The target is a peptidylprolyl isomerase, an enzyme that speeds the cis-trans flipping of peptide bonds before proline; the chain used here may be one domain of a larger protein. The binder is a nanobody of 121 residues. Everything below, structures and outcomes alike, is what a structure prediction model expects, not something measured, and real binding may differ.

Target sequence: MGVTKETITPGNGTNYPKPGDTVTMHYTGTLENGKKFDSSRDRNEYFVTKIGVGKVIKGWDEGVPQMSLGERAKLTITPDYGYGAAGVGNGLIPGNATLIFDVELIKIN

Starting nanobody sequence: DVQLQESGGGSVQAGGSLTLSCTASGLISRIFLMGWYRQAPGKERELIATITRSGRAFYKDSVQGRFIITRDNTGDNTKSTVTLQMNRLKPEDTAVYYCNTQERLSTFNTWGQGTRVTVSS

Predicted structure:
């Protein structure tokens, strides 16, 4: 329930984001059927946000602090930790969608 | 934060056309979707069109084929402008039209002040 993390490439195992930290990330977000809805990699732009403070969906706020610096991981996020019944963009992300993120933690602060 | 500036509303006869514009400024790299909602008197605000940064558009059925949303991110990264071309307007299109932005990986939205569109018989 919520978010599950599966490590693809280990990080340093010592530096983990804390609530309020600024993280620099790459991500690719897909639906369960494999359809991509967003990717920082397609933009050649890092995604920068505060973590653990409600600025991003709950699955990220709880999943990203489990990653150490340099880690690449798959986050599987249940709808209630994502966009819920409403979804996004009239079906770009459907209601009650499970979200799959391939994420990479590039920098903490 | 993101700031929105709307323009282009007004009155038109049925069958006519209007163009709405919305320019987002500030932290525009955080914007995932831009689009328009509308609200007629006594009705709920409804989503009518959205567009991604790459130009993928979605339309409510009632405006499909008549409304065209486009997004211009050219120039620098300080502004993003969306345009709603509204063709073959009908009296039921009369509403206040609100520009909206959805932030990436977030449930946060920014709303414009609203632009009145009136379509006369």
């Amino acid at each position: 329930m919520g978010v599950t993390k599966e490590t693809i490439t280990p990080g340093n195992g010592t530096n983990y984001p804390k609530p309020g930290d600024t993280v620099t990330m790459h991500y690719t977000g897909t639906l369960e059927n494999g359809k991509k809805f967003d990717s920082s990699r397609d933009r050649n732009e890092y995604f920068v946000t505060k973590i653990g403070v409600g600025k991003v969906i709950k699955g990220w706020d709880e999943g990203v602090p489990q990653m150490s610096l340099g880690e690449r991981a798959k986050l599987t996020i249940t709808p209630d930790y994502g966009y819920g019944a409403a979804g996004v963009g009239n079906g770009l992300i459907p209601g009650n969608a499970t979200l799959i993120f391939d994420v990479e933690l590039i920098k903490i602060n | 934060d993101v700031q929105l500036q709307e323009s282009g509303g007004g009155s038109v006869q049925a069958g006519g056309s209007l163009t709405l514009s919305c320019t987002a400024s500030g932290l525009i790299s955080r914007i995932f979707l831009m689009g328009w909602y509308r609200q007629a008197p006594g009705k709920e605000r409804e989503l009518i069109a959205t567009i991604t940064r790459s130009g993928r558009a979605f339309y409510k059925d009632s405006v499909q084929g008549r409304f065209i949303i486009t997004r211009d991110n050219t120039g620098d990264n300080t502004k993003s402008t969306v345009t709603l071309q509204m063709n073959r307007l009908k009296p039921e299109d009369t509403a206040v039209y609100y520009c909206n932005t959805q932030e990436r990986l977030s449930t946060f939205n920014t709303w414009g002040q609203g632009t009145r569109v009136t379509v006369s018989s």

Numbering simply counts along each chain, with no antibody scheme. The site on the target is a pocket with a mixed rim. Tyr27, Phe47, Val56, Trp60 and Phe101 line a greasy, largely aromatic hollow, with Ile57 and Tyr83 close by. On one side sit charged residues: Asp38, Arg43 and Glu45, with Lys35 and Lys55 not far off. On another side the loop from Val88 to Ile93 offers small, polar and greasy surfaces in turn. In the starting model, the nanobody's CDR3 reaches the hollow with Leu105, flanked by Arg104, Ser106 and Thr107, while CDR1 and CDR2 cover the charged side and the loop. This design is the first reference; a mutant replaces it only if it is predicted to do better.

The first mutant carries two edits in CDR2, R53E and F58L. It scores above the reference and becomes the new one. Binder Arg53 pairs with target Glu45 but also sits near Arg43, a like charge; Glu53 gives up the pairing and only grazes Arg43. Phe58 has little contact with Gly89 and Asn90, whereas Leu58 lies against Leu92 and its backbone hydrogen-bonds to Asn90. Relief of the Arg-Arg repulsion may help, but the two edits arrive together and neither can be credited alone.

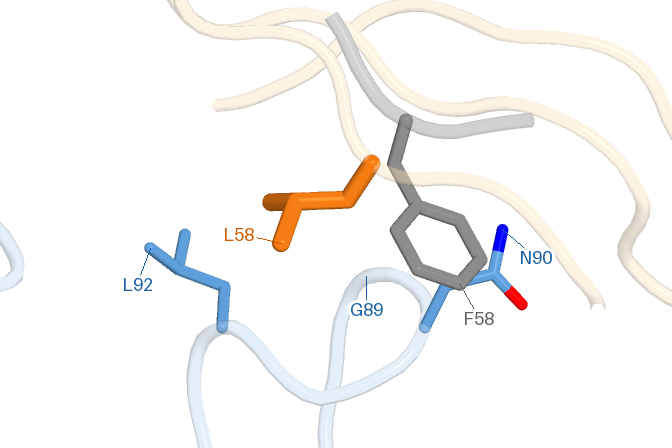
Close-up of F58L with target residues Gly89, Asn90 and Leu92; the old side chain is gray, the new one orange and the target's residues blue. Dashes in these pictures mark polar contacts in a single prediction; a bond that most other predictions lack is treated as absent in the text.

The next edit is L105V, in the CDR3 residue that fills the hollow. Its predicted affinity is higher, so Val105 joins the reference. Leucine touches Tyr27, Phe47, Trp60 and Phe101; valine keeps the first three, swaps Phe101 for Val56, and retains the backbone-to-backbone hydrogen bond with Ile57. Elsewhere, binder Gln102 now meets Val88. The contact lists are nearly even, so they explain little; a slightly smaller greasy side chain may simply fit the hollow better.

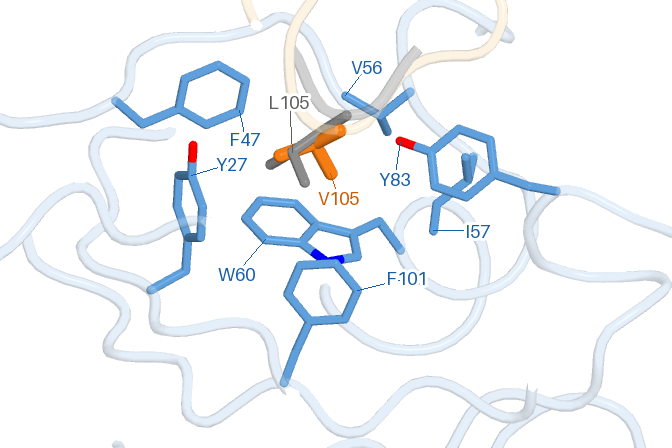
Close-up of L105V with target residues Tyr27, Phe47, Val56, Ile57, Trp60, Tyr83 and Phe101.

One position along, the edit is S106L. The calculation strongly disfavors it, and the reference stands. The side chain of Ser106 hydrogen-bonds to the backbone of target Lys55, while its own backbone bonds to Tyr83. Leu106 shows neither bond and instead leans on Lys55 and Val56, and neighboring Thr107 loses its contact with Tyr83. Leucine's side chain has no polar group with which to replace serine's bond, which probably accounts for part of the loss.

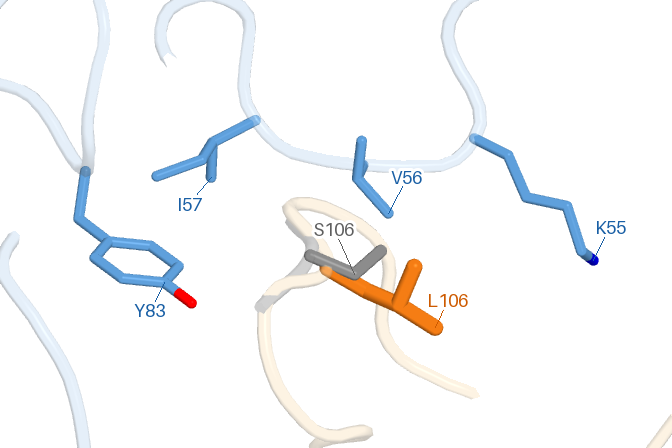
Close-up of S106L with target residues Lys55, Val56, Ile57 and Tyr83.

R104D changes the CDR3 residue on the charged side of the pocket. This mutant scores far below the reference, which is kept. Arg104 forms a salt bridge with target Asp38 and lies along Arg43, despite the like charge there. For Asp104 the model offers no reliable placement, so there are no new contacts to read. The likely cause is the loss of the positive charge that answers Asp38.

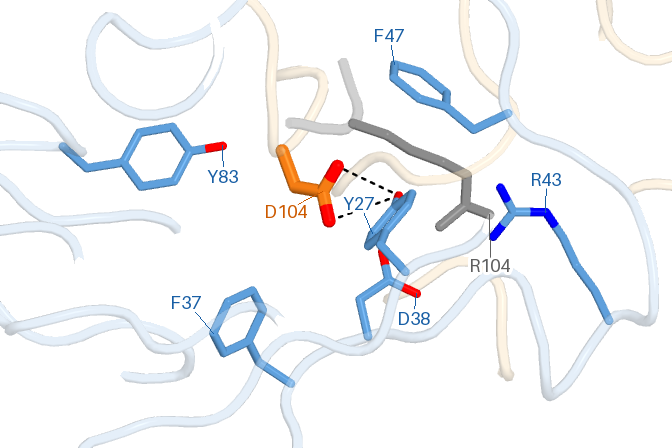
Close-up of R104D with target residues Tyr27, Phe37, Asp38, Arg43, Phe47 and Tyr83.

Y59L falls in CDR2, near the target's loop. Its predicted affinity is practically unchanged, and the reference is retained. Tyr59 makes only slight contact with Asn90, and Leu59 does the same. With so little at stake in either form, a neutral result is unsurprising.

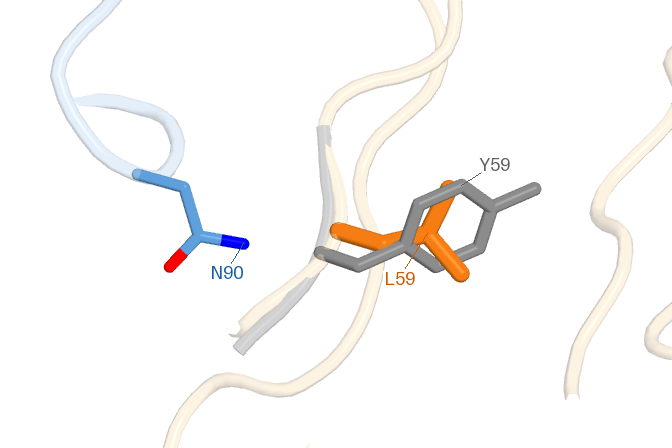
Close-up of Y59L with target residue Asn90.

Two edits come together in the next mutant: F32G in CDR1 and F108E in CDR3. The pair is computed to be highly unfavorable, and the reference stays. Phe32 covers Phe37, Asp38, Val88 and Leu92; Gly32 has no steady contact with the target. Phe108 rests on Lys55, and Glu108 trades that for a salt bridge with the same lysine. Glu53 also gains a salt bridge with Arg43, while Arg104 loses its own with Asp38. The missing aromatic surface at position 32 is a plausible cause, though the pair leaves the blame undivided.

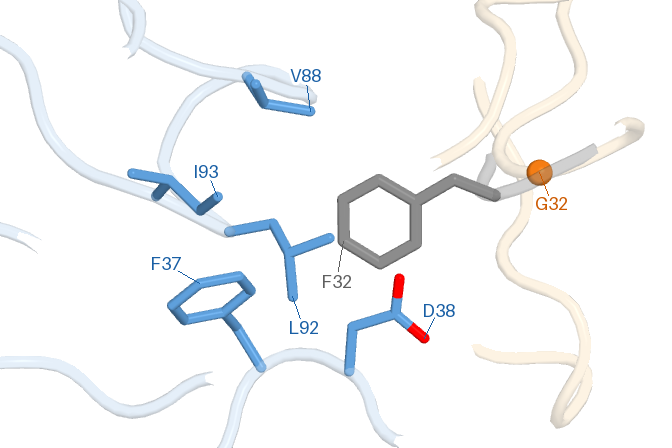
Close-up of F32G with target residues Phe37, Asp38, Val88, Leu92 and Ile93.

T107S trims a CDR3 side chain beside target Tyr83. The mutant scores below the reference and is not adopted. Thr107 sits firmly against Tyr83, whereas Ser107 has only faint contact with Tyr83 and Ile57. Phe108 picks up a contact with Gly54, evidently without making up the difference. Serine keeps the hydroxyl but lacks threonine's methyl group, so the lost greasy contact probably matters.

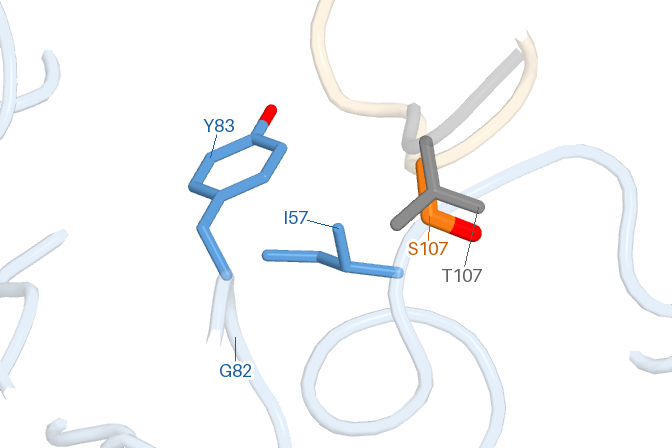
Close-up of T107S with target residues Ile57, Gly82 and Tyr83.

V105G returns to the hollow and removes the side chain there. It is computed to be unfavorable, and Val105 stays. The backbone hydrogen bond with Ile57 survives, but the contacts with Tyr27, Phe47, Val56 and Trp60 all vanish. A new backbone bond from Leu47 to Asn90 does not rescue the mutant. The natural inference is that the hollow needs a greasy side chain to fill it.

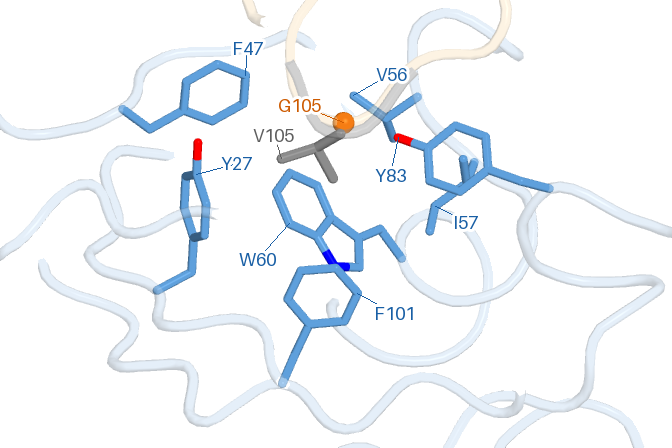
Close-up of V105G with target residues Tyr27, Phe47, Val56, Ile57, Trp60, Tyr83 and Phe101.

V105F goes the other way at the same position, adding an aromatic ring. Predicted affinity is much lower, and the reference holds. Valine's contacts with the hollow and its backbone bond to Ile57 have no dependable counterpart, because the model cannot settle where Phe105 goes. Phenylalanine is as greasy as the site but considerably bulkier than valine, so size is the likelier problem.

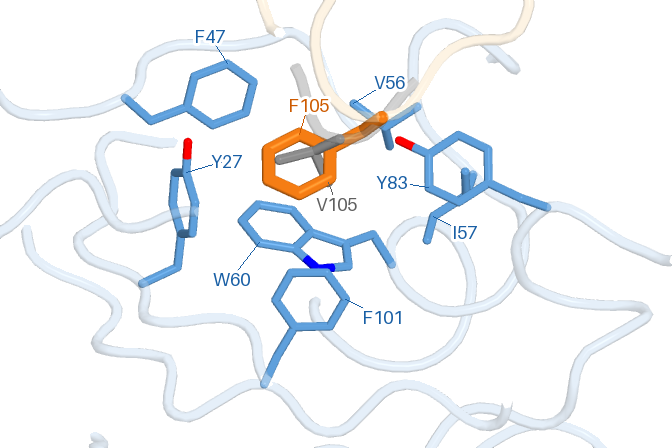
Close-up of V105F with target residues Tyr27, Phe47, Val56, Ile57, Trp60, Tyr83 and Phe101.

Q102L lies earlier in CDR3, facing target Val88. It is favored by the calculation, and Leu102 enters the reference. Both glutamine and leucine touch Val88, but leucine offers a greasy partner to a greasy residue, which may be the better match. Around it, the backbones of Leu47 and Thr50 gain hydrogen bonds to Asn90, and Leu58 now rests on Asn90; Phe32 gives up its contact with Val88.

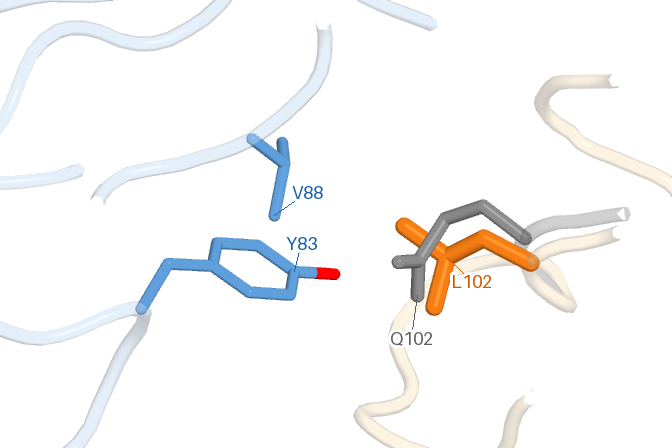
Close-up of Q102L with target residues Tyr83 and Val88.

T50Q puts a longer polar side chain in CDR2, over the target's loop. The mutant falls below the reference, so Thr50 remains. Thr50 touches Gly89 and hydrogen-bonds to Asn90, including through its backbone. Gln50 has instead one side-chain bond to the backbone of Gly89. Leu58 gains contact with Gly89, but Leu47 loses both that glycine and its backbone bond to Asn90. The larger side chain may be disturbing a closely fitted patch.

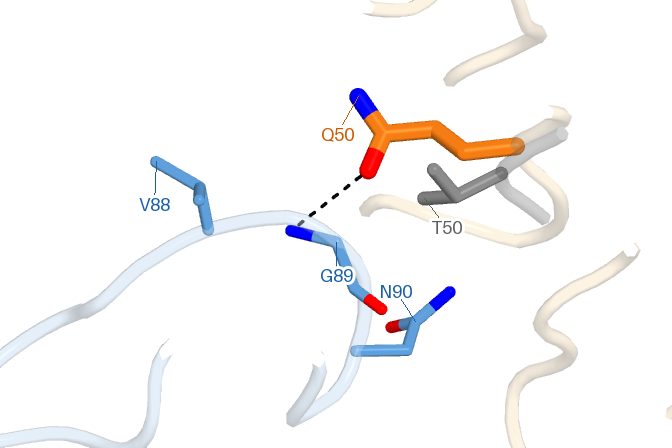
Close-up of T50Q with target residues Val88, Gly89 and Asn90.

F32Y and T50K are tried together, one in CDR1 and one in CDR2. The double mutant is strongly disfavored, and the reference is unchanged. Tyr32 keeps Asp38 and Leu92 and exchanges its contact with the side of Phe37 for a hydrogen bond to that residue's backbone. Lys50 merely grazes Gly89, and both hydrogen bonds to Asn90 are gone. Leu47 loses its backbone bond to Asn90 too, and Leu58 its contact there. The greater visible loss is around position 50, but the edits are not separated.

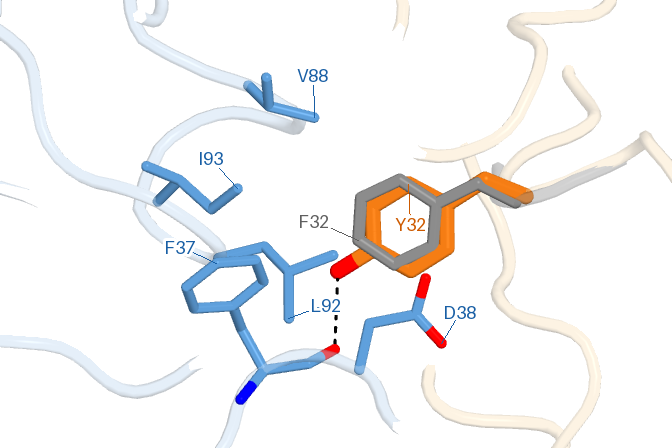
Close-up of F32Y with target residues Phe37, Asp38, Val88, Leu92 and Ile93.

R104D is now made again, this time on the reference that carries Leu102. It scores far below, as it did in the earlier background. Arg104 still has its salt bridge with Asp38 and its contact with Arg43; Asp104 again has no trustworthy position. Swapping a positive charge for a negative one opposite Asp38 remains the simplest explanation.

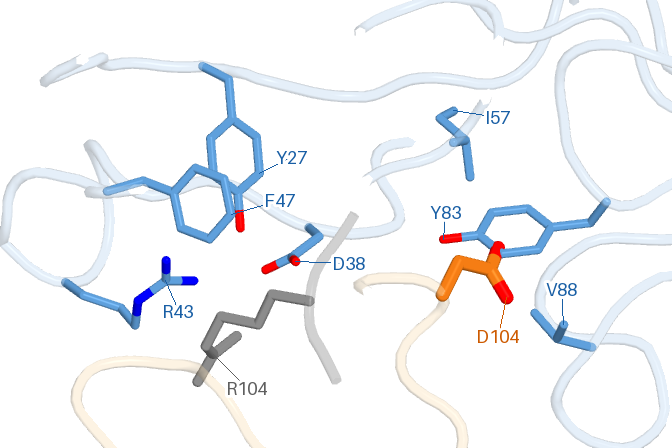
Close-up of R104D, with the mutant laid onto the earlier design's pose, and target residues Tyr27, Asp38, Arg43, Phe47, Ile57, Tyr83 and Val88.

The next mutant joins L102F and T107A, both in CDR3. It is computed to be far less favorable, and the reference is kept. Phe102 still meets Val88, but Ala107 has only weak contact with Ile57 and Tyr83 where Thr107 had a firm one. The backbone bonds from Leu47 and Thr50 to Asn90 also disappear. Either the bulkier ring or the trimmed threonine could be responsible.

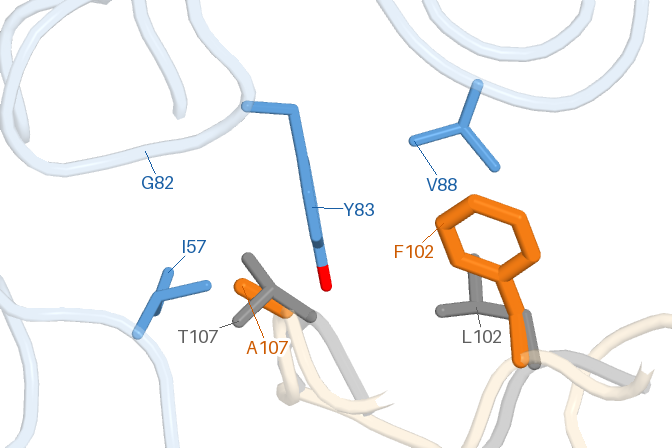
Close-up of T107A and L102F with target residues Ile57, Gly82, Tyr83 and Val88.

R104Q keeps a long polar side chain but removes the charge. Predicted affinity drops sharply, and Arg104 stays. The salt bridge with Asp38 cannot form with a neutral glutamine, and the model gives Gln104 no reliable placement. Polarity without the positive charge appears not to be enough here.

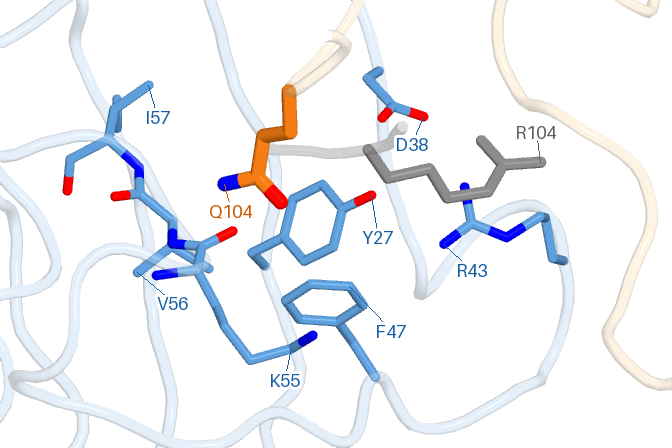
Close-up of R104Q, with the mutant laid onto the earlier design's pose, and target residues Tyr27, Asp38, Arg43, Phe47, Lys55, Val56 and Ile57.

F32Y returns, now paired with R104E. The calculation puts this mutant far below the reference, which stands. Neither new residue is placed with confidence, so the contacts of Phe32 with Phe37, Asp38 and Leu92, and those of Arg104 with Asp38 and Arg43, have no readable replacement. Glutamate's negative charge facing Asp38 is a likely contributor; the share due to Tyr32 is unknown.

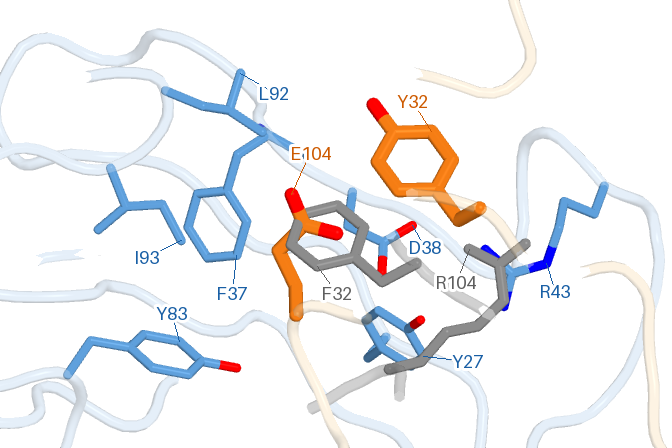
Close-up of R104E and F32Y, with the mutant laid onto the earlier design's pose, and target residues Tyr27, Phe37, Asp38, Arg43, Tyr83, Leu92 and Ile93.

V105P puts proline in the hollow. It is computed to be strongly unfavorable, and Val105 is retained. Pro105 still touches Phe47, Trp60 and Phe101 and keeps the backbone bond with Ile57, but loses Tyr27 and Val56. Next door, Ser106 no longer hydrogen-bonds to the backbone of Lys55. These losses point the right way, though they may not explain the full size of the drop.

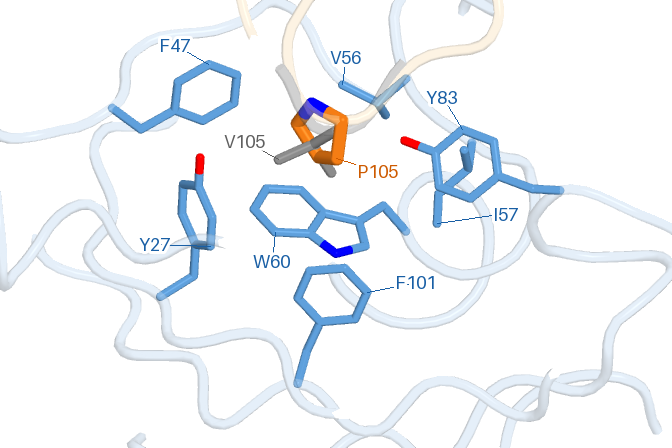
Close-up of V105P with target residues Tyr27, Phe47, Val56, Ile57, Trp60, Tyr83 and Phe101.

R104E and V105W change two neighbors in CDR3 at once. The mutant scores far below the reference, which is again kept. Neither Glu104 nor Trp105 receives a dependable position, so the salt bridge with Asp38 and valine's contacts in the hollow have no visible successors. A reversed charge and a much larger side chain are both plausible culprits, and this pair cannot tell them apart.

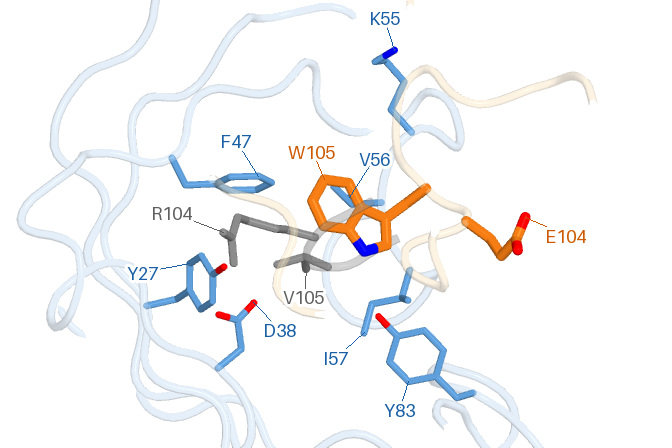
Close-up of V105W and R104E, with the mutant laid onto the earlier design's pose, and target residues Tyr27, Asp38, Phe47, Lys55, Val56, Ile57 and Tyr83.

The best design overall is therefore the reference carrying R53E, F58L, L105V and Q102L, and its predicted affinity is far higher than that of the starting nanobody.

Best design sequence: DVQLQESGGGSVQAGGSLTLSCTASGLISRIFLMGWYRQAPGKERELIATITESGRALYKDSVQGRFIITRDNTGDNTKSTVTLQMNRLKPEDTAVYYCNTLERVSTFNTWGQGTRVTVSS

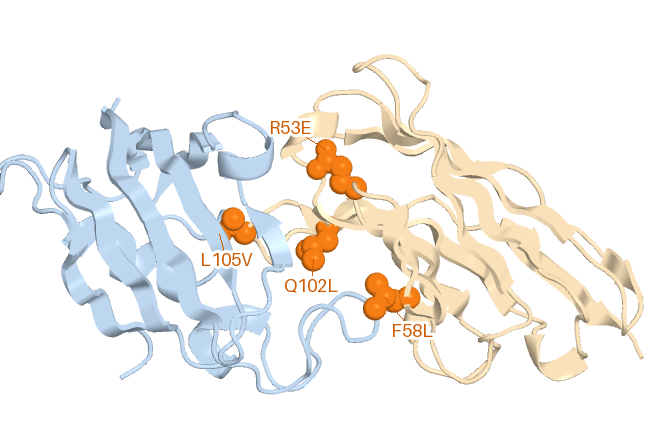
The whole final complex, with the target pale blue, the binder pale orange and the side chains that differ from the start shown as orange spheres.

For this target, the predictions favor a binder built around CDR3. Position 105 should carry a mid-sized greasy side chain for the hollow: valine is preferred to leucine, while glycine leaves it empty and phenylalanine and proline fare much worse. Position 104 calls for arginine opposite Asp38; aspartate and glutamine are both heavily penalized, and glutamate does badly in the two pairs that include it. Position 106 favors serine, whose small polar side chain reaches the backbone of Lys55, over leucine. Position 107 favors threonine against Tyr83, with serine weaker and alanine tested only alongside another edit. At position 102, leucine suits Val88 better than glutamine does; phenylalanine is unresolved.

Outside CDR3, threonine at position 50 is preferred to glutamine beside Gly89 and Asn90, and lysine there appears only in a poor pair. Phe32 offers broad aromatic cover in CDR1, and keeping it is prudent, although its replacements were never tested alone. Glu53 and Leu58 are favored together, with their separate merits unknown, and position 59 seems tolerant of change. In short, the predictions favor filling the hollow without overfilling it, keeping a positive charge facing Asp38, and preserving the small polar contacts around it.